Student: The target is a bacterial PIN domain-containing protein: MARVIVNDASCLIDLRKGRLLHVLCALPYEFIVPLPVRASEILDFSPQEWAILDGSGMATYDLPPAQVGQAFDIKKRHGRLSANDCFCLVTARVHAEAILLTGDRLLRRVAEDNGIAAHGVLWVVDQLLREGLCDPKLLETALTLWRDDKAVFLPNQLIDNLLRRVR

The starting design is a 71-residue minibinder: PSEAERRRLLTLLRQWQGLKTSSEGALAEMKAAIPNGLAGEEYRQRQIAMIRQFVNYHQFHIWETRRKLAA

The predicted pose of the binder on its target:
């Protein structure tokens, strides 16, 4: 059984900016997004963008009431987390050995404190490159787009290291 | 829906209604809180918005569950 990757809105937005939505699910994982994250106003993907993700294997996880209650309990204990962060944490907790895909530093720290592995979009690029799962030119394009985008907050040193490997 | 499915949906409806009621209670408490200064008011407004997101999500599921019961 493949490990589950739980997708946070921040990473999905960055993957769209890097034009990598169509290659994300090539990795040998089971990709899911929590329903309330998918429905979030922050994540304003077009129907075509969702069709790309759904068609490549992204599943939507509809949390049952007990798990929504658990997310609300987390929100009460961690006032600085967003509601979507809490949905991602519970979703990751209930799937064995799940990986949480997020660019949010606070969410990452809370996940790791609870034994949940967390990674960002540069980890996705590294995995795609190591596994030879897409044209390295696509990865170079993504890295360049992210480095040049003022709204993307990724460490330039790590971007530059990856660029040297894809070129 | 079948009798078994109808019973399942009624159970779900009660669960969502309970969650909505609980989150509405938390919302009311935060609205009534007396903030300590400007930073306290900013924190209070942030919490109101986040708790309201949960209330809205519970309400969405109440509507969806009622729709399935009526089908």
């Amino acid at each position: 059984m493949a490990r589950v990757i739980v997708n946070d809105a921040s990473c999905l937005i960055d993957l769209r900016k890097g034009r990598l939505l169509h290659v994300l699910c090539a990795l040998p994982y089971e990709f899911i997004v929590p329903l309330p994250v998918r429905a979030s106003e922050i994540l304003d993907f077009s129907p075509q963008e969702w069709a790309i993700l759904d068609g490549s294997g992204m599943a939507t996880y509809d949390l049952p009431p007990a798990q929504v209650g658990q997310a609300f309990d987390i929100k009460k204990r961690h006032g600085r987390l967003s509601a979507n962060d809490c949905f991602c944490l519970v979703t990751a907790r209930v799937h064995a050995e799940a990986i949480l895909l997020t660019g949010d530093r606070l969410l990452r720290r809370v996940a790791e404190d609870n034994g949940i592995a967390a990674h960002g979009v540069l980890w996705v690029v590294d995995q795609l490159l190591r596994e030879g799962l897409c044209d390295p030119k696509l990865l170079e394009t993504a890295l360049t787009l992210w480095r040049d985008d003022k709204a993307v907050f990724l460490p330039n040193q790590l971007i530059d290291n990856l660029l040297r490997r894809v070129r | 829906p079948s009798e078994a499915e109808r019973r399942r949906l009624l159970t779900l409806l009660r669960q969502w209604q309970g969650l909505k009621t609980s989150s509405e209670g938390a919302l009311a408490e935060m609205k009534a809180a007396i903030p300590n200064g400007l930073a306290g008011e900013e924190y209070r407004q942030r919490q109101i918005a986040m708790i309201r997101q949960f209330v809205n999500y519970h309400q969405f599921h109440i509507w969806e569950t009622r729709r399935k019961l009526a089908a």

How does it sit on the target?

Tutor: It uses two helices. From the first, Leu12, Gln15, Trp16 and Leu19 gather around the target's Pro65, while the binder's Ser23 and Ala26 meet target Phe72. The second helix contributes Gln47, Met50, Ile51, Gln53, Phe54 and Tyr57, which cover a largely nonpolar patch and the nearby target Lys75. All the structures and binding changes here are computed predictions, with no measurement to confirm them.

Student: What does the binder swap L19I do?

Tutor: It is predicted to diminish binding sharply. Leu19, in the first helix, rests against the target's Pro65, and with isoleucine the mutant has no reliable placement. The two side chains are equally large, so shape may be the issue: isoleucine branches next to the backbone and suits a helix less well. The starting design remains our baseline.

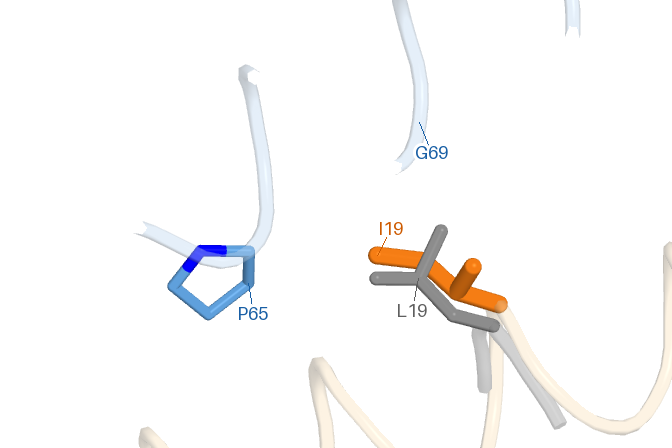
L19I beside target Pro65 and Gly69, with the old side chain gray, the new one orange and target residues blue. The close-ups each come from a single predicted structure, whose polar contacts are dashed; the description keeps to bonds found in a majority of the models.

Student: And Q47Y, in the second helix?

Tutor: That mutant is far less likely to bind, by the model. Gln47 hydrogen-bonds to the target's Lys75 and to the backbone of its loop residue Gly79. With tyrosine, the binding arrangement is uncertain. A rigid ring probably cannot put its hydroxyl where the flexible amide sits.

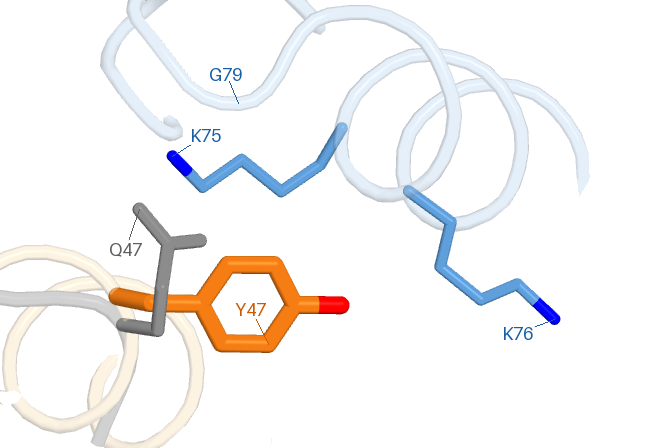
Q47Y with target Lys75, Lys76 and Gly79.

Student: How does F54M fare?

Tutor: It is expected to reduce affinity greatly. Phe54 reaches from the second helix into the middle of the site, among the target's Ala71, Phe72, Lys75, Ala83 and Phe87. Methionine yields no convincing complex. It is also hydrophobic, but a flexible chain may fill that space less well than a flat ring.

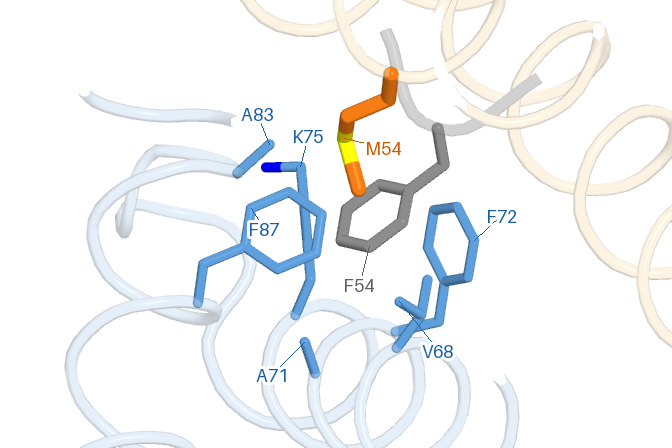
F54M among target Val68, Ala71, Phe72, Lys75, Ala83 and Phe87.

Student: What about I51F?

Tutor: This swap is predicted to boost binding greatly. Ile51, on the second helix, touches only the target's Phe72. Phenylalanine keeps that contact and also reaches target Lys75 and Lys76. Lysine has a long hydrocarbon stem beneath its charge, so the larger ring plausibly gains nonpolar packing there. The I51F mutant becomes the baseline.

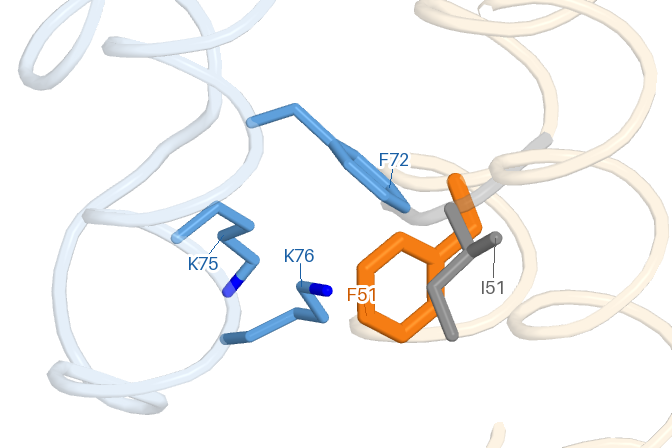
I51F with target Phe72, Lys75 and Lys76.

Student: What happens if Y43L is added?

Tutor: The result is far inferior by the score. In the baseline, Tyr43 of the second helix lies against the target's Gly79, whereas leucine makes no lasting contact. Glycine leaves its backbone exposed for a ring to cover, and leucine may be too short to get there.

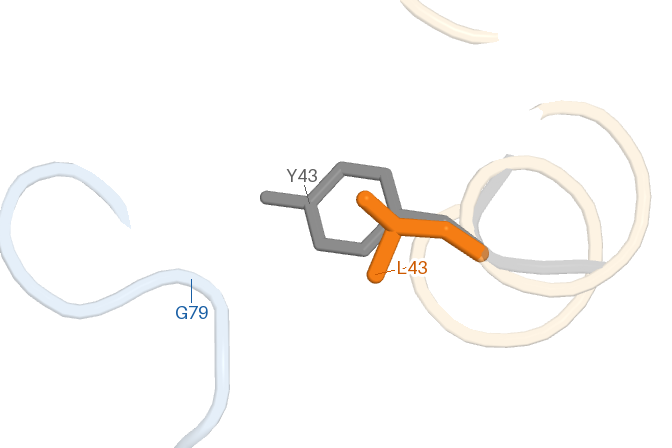
Y43L and target Gly79.

Student: Back in the first helix, what does W16I do?

Tutor: By the model, it makes binding much less likely. Trp16 spans the target's Pro65 and Val68, and the isoleucine mutant cannot be placed with confidence. A small branched side chain presumably leaves bare much of the surface that the broad indole covers.

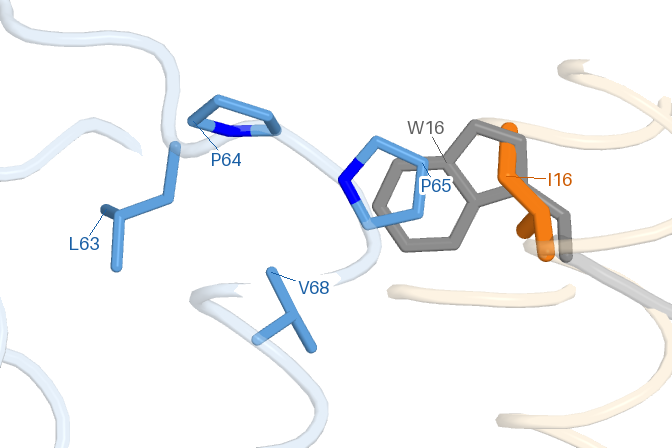
W16I laid onto the earlier design's pose, with target Leu63, Pro64, Pro65 and Val68.

Student: And S22W?

Tutor: A large reduction in affinity is expected. Ser22, in the first helix, only grazes the target's Phe72, and with tryptophan no dependable pose emerges. There may be too little room for so large a ring, since a light contact need not mean an empty pocket.

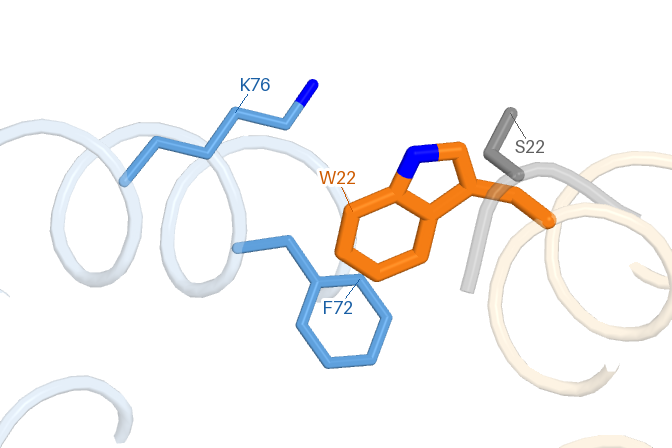
S22W near target Phe72 and Lys76.

Student: How does H61F compare with the baseline?

Tutor: By the score, it is far inferior. His61, in the second helix, brushes the target's Leu35 and Asp62, and phenylalanine does the same, so the contacts do not explain the drop. One possibility is that a wholly nonpolar ring makes a poor neighbour for the aspartate's charge.

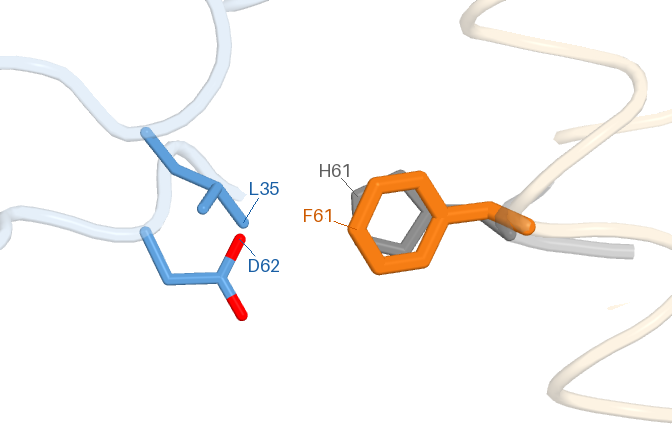
H61F with target Leu35 and Asp62.

Student: What about H61Y?

Tutor: It is predicted to diminish binding severely. Histidine's light contacts with target Leu35 and Asp62 give way to a complex too uncertain to interpret. Adding a hydroxyl does not rescue the six-membered ring, which suggests that bulk or shape also matters here.

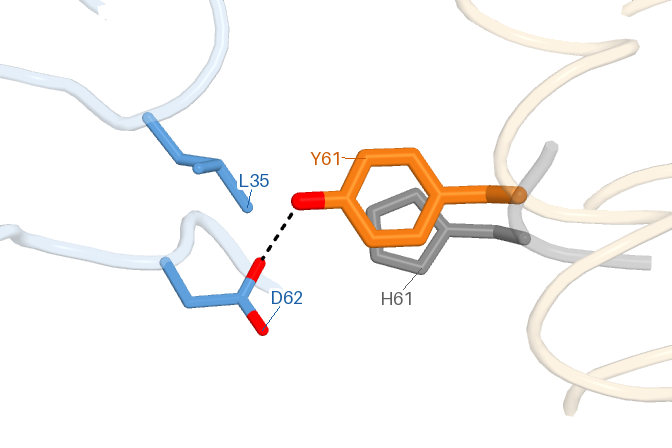
H61Y beside target Leu35 and Asp62.

Student: And H61K?

Tutor: That swap is expected to enhance affinity. Where histidine only skims the surface, lysine forms a salt bridge with the target's Asp62, probably helped by its flexible reach and steady positive charge. The binder's Glu64 now also lies near that aspartate, a pairing of like charges that the bridge seems to outweigh. The baseline becomes I51F+H61K.

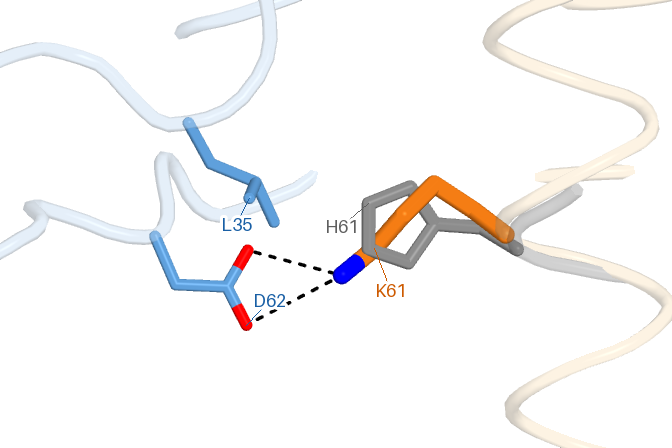
H61K near target Leu35 and Asp62.

Student: What does Q47N do on that background?

Tutor: Predicted binding is about the same. Asparagine is one carbon shorter than glutamine but carries the same amide, and it keeps the hydrogen bonds to target Lys75 and the Gly79 backbone. Taken with Q47Y, this suggests that the amide matters more than its exact reach. The baseline keeps Gln47.

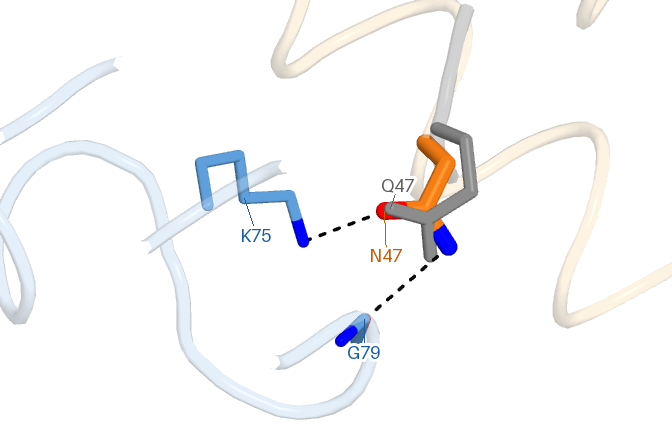
Q47N with target Lys75 and Gly79.

Student: How about F54N?

Tutor: This mutant is much less likely to bind, by the model. Phe54 nestles between target residues such as Phe72 and Phe87, while asparagine gives no trustworthy pose. A small polar group would probably leave a gap and shed its water without finding good hydrogen-bond partners.

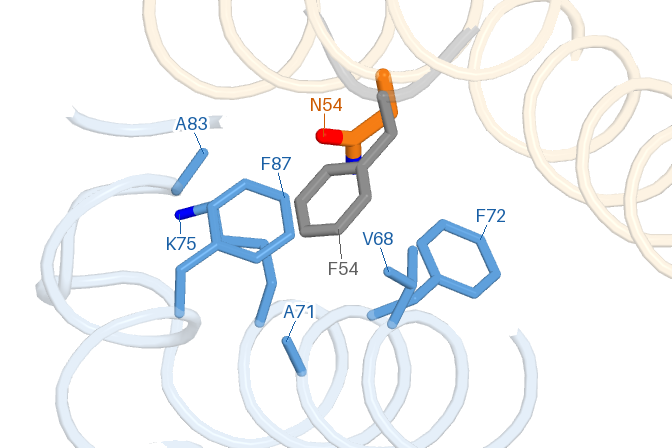
F54N laid onto the earlier design's pose, with target Val68, Ala71, Phe72, Lys75, Ala83 and Phe87.

Student: And F54H?

Tutor: It is expected to reduce affinity steeply. Histidine offers a flat ring to the hollow that phenylalanine fills, yet the mutant's position on the target is unresolved. That ring is smaller and more polar. Together, the swaps here suggest a need for size, flatness and hydrophobicity at once.

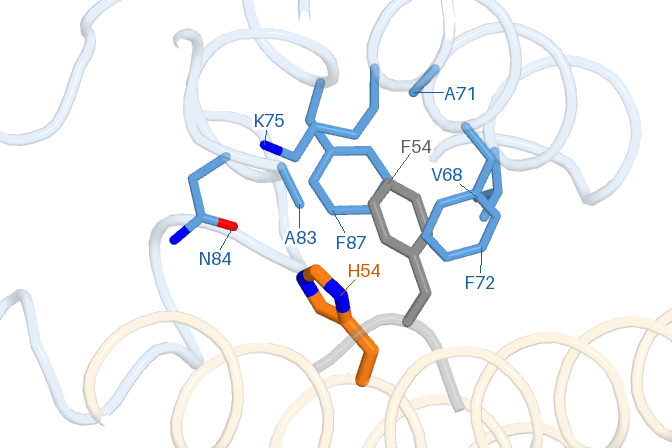
F54H among target Val68, Ala71, Phe72, Lys75, Ala83, Asn84 and Phe87.

Student: What comes of L19T?

Tutor: It is inferior by the score. Leucine's packing against target Pro65 dwindles to a faint touch with threonine. Elsewhere, binder Ser23 loses target Phe72 and binder Phe54 gains target Val68, hinting at a small shift. Threonine and isoleucine both branch beside the backbone, so leucine's more distant branch may be what fits.

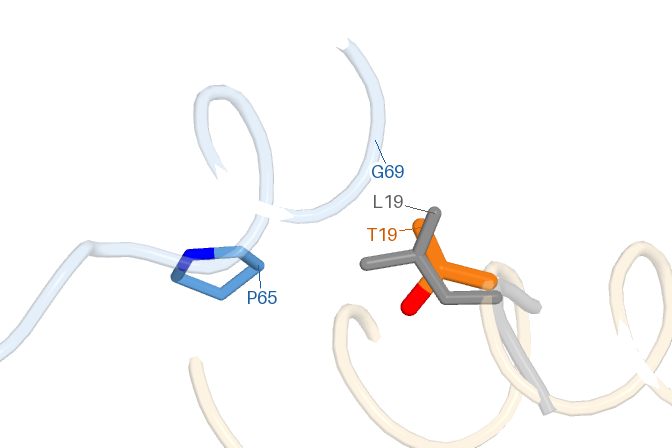
L19T beside target Pro65 and Gly69.

Student: How does F60Y turn out?

Tutor: Expected affinity is essentially unchanged. Phe60 sits on the second helix at the rim of the interface, scarcely meeting the target's Leu35, and tyrosine behaves alike. The added hydroxyl can probably stay in water. The swap is not carried forward.

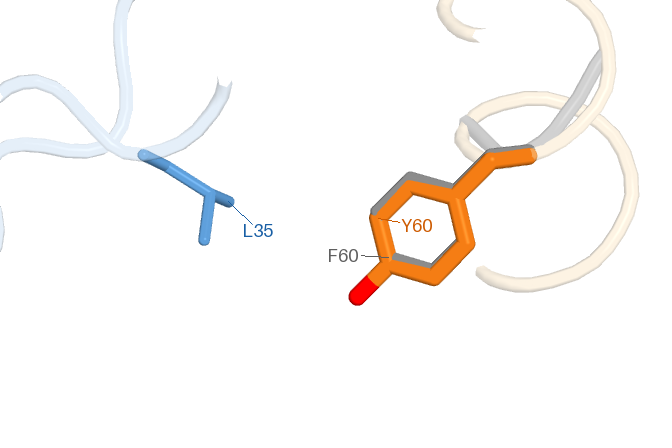
F60Y and target Leu35.

Student: What about L12F?

Tutor: The model finds it about as likely to bind as the baseline. Either side chain leans from the first helix onto target Pro65, and in the mutant, binder Leu19 also meets target Gly69. A nonpolar contact seems sufficient here, with no evident benefit from the ring, so Leu12 stays.

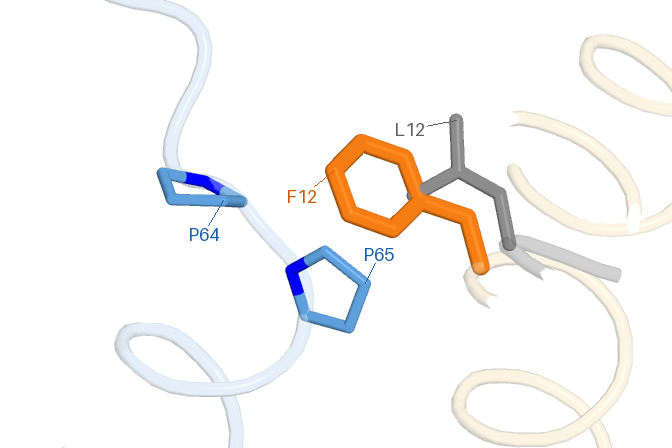
L12F with target Pro64 and Pro65.

Student: And H58L?

Tutor: By the score, it is roughly level with the baseline. At this second-helix position, both histidine and leucine hardly reach the target's Val68. Other contacts trade places: target Val68 gains binder Leu19 and loses binder Tyr57, while target Phe72 gains binder Ser22 and loses binder Ser23. These exchanges may cancel out, and His58 is retained.

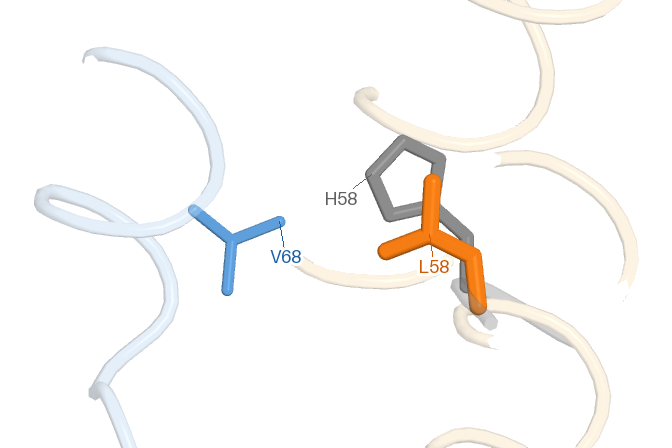
H58L and target Val68.

Student: What does F60L do?

Tutor: It leaves predicted binding much as it is. Phenylalanine's glancing contact with target Leu35 disappears with leucine. Along with F60Y, this implies that the position contributes little to the interface. The baseline keeps Phe60.

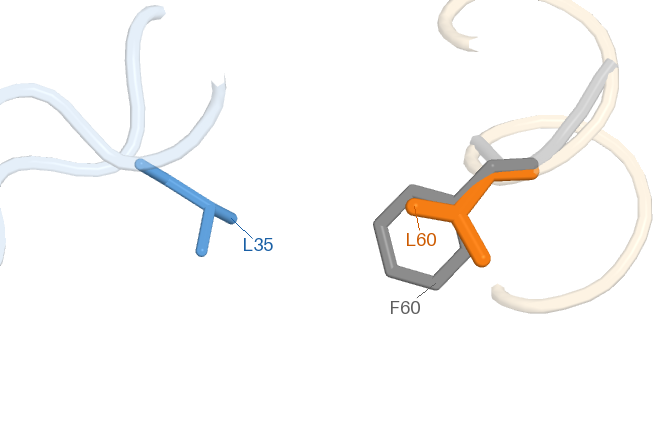
F60L with target Leu35.

Student: How does K61D fare?

Tutor: It is predicted to diminish binding drastically. Lys61 pairs with the target's Asp62, and the aspartate mutant has no credible bound arrangement. The swap likely turns attraction into repulsion, with the binder's Glu64 already adding negative charge nearby. Lys61 stays.

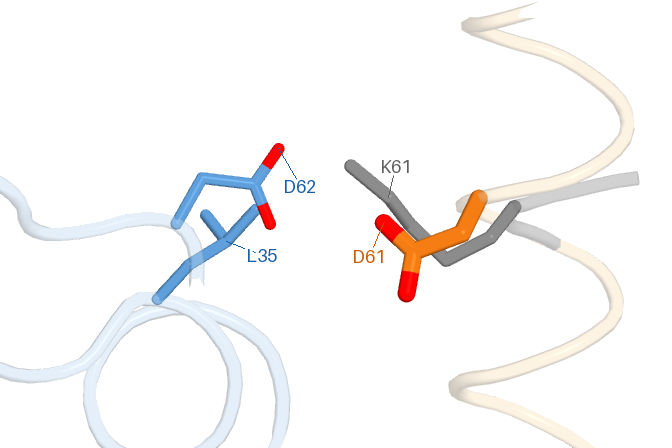
K61D beside target Leu35 and Asp62.

Student: Which design comes out best overall?

Tutor: I51F+H61K, which has a confidently predicted interface and is far more likely to bind than the starting design, by the model. Its sequence is: PSEAERRRLLTLLRQWQGLKTSSEGALAEMKAAIPNGLAGEEYRQRQIAMFRQFVNYHQFKIWETRRKLAA

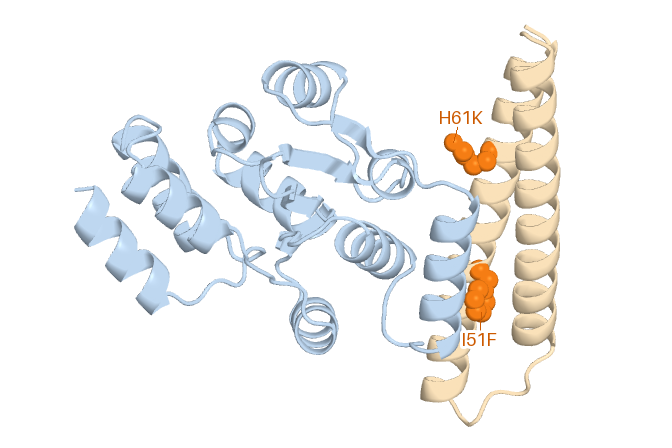
The whole final complex, with the target pale blue, the binder pale orange and the I51F+H61K side chains as orange spheres.

Student: So what does this target want from a binder?

Tutor: The predictions favor an aromatic core on the binder's second helix, with Phe54 in the hollow lined by target Ala71, Phe72, Ala83 and Phe87, and binder Phe51 against target Phe72 and Lys76. On the first helix, they favor the broad Trp16 and the leucine at 19 over target Pro65.

Around that core, they prefer binder Tyr43 against target Gly79, an amide at binder position 47 for hydrogen bonds, and a lysine at 61 facing target Asp62. Binder positions 12, 58 and 60 tolerate the swaps tried, without clear gain.

They argue against flexible or polar replacements at 54, smaller aliphatic side chains at 16 and 43, and branching beside the backbone at 19. They also disfavor bulky rings at 22, 47 and 61, and a negative charge at 61 opposite the target's aspartate.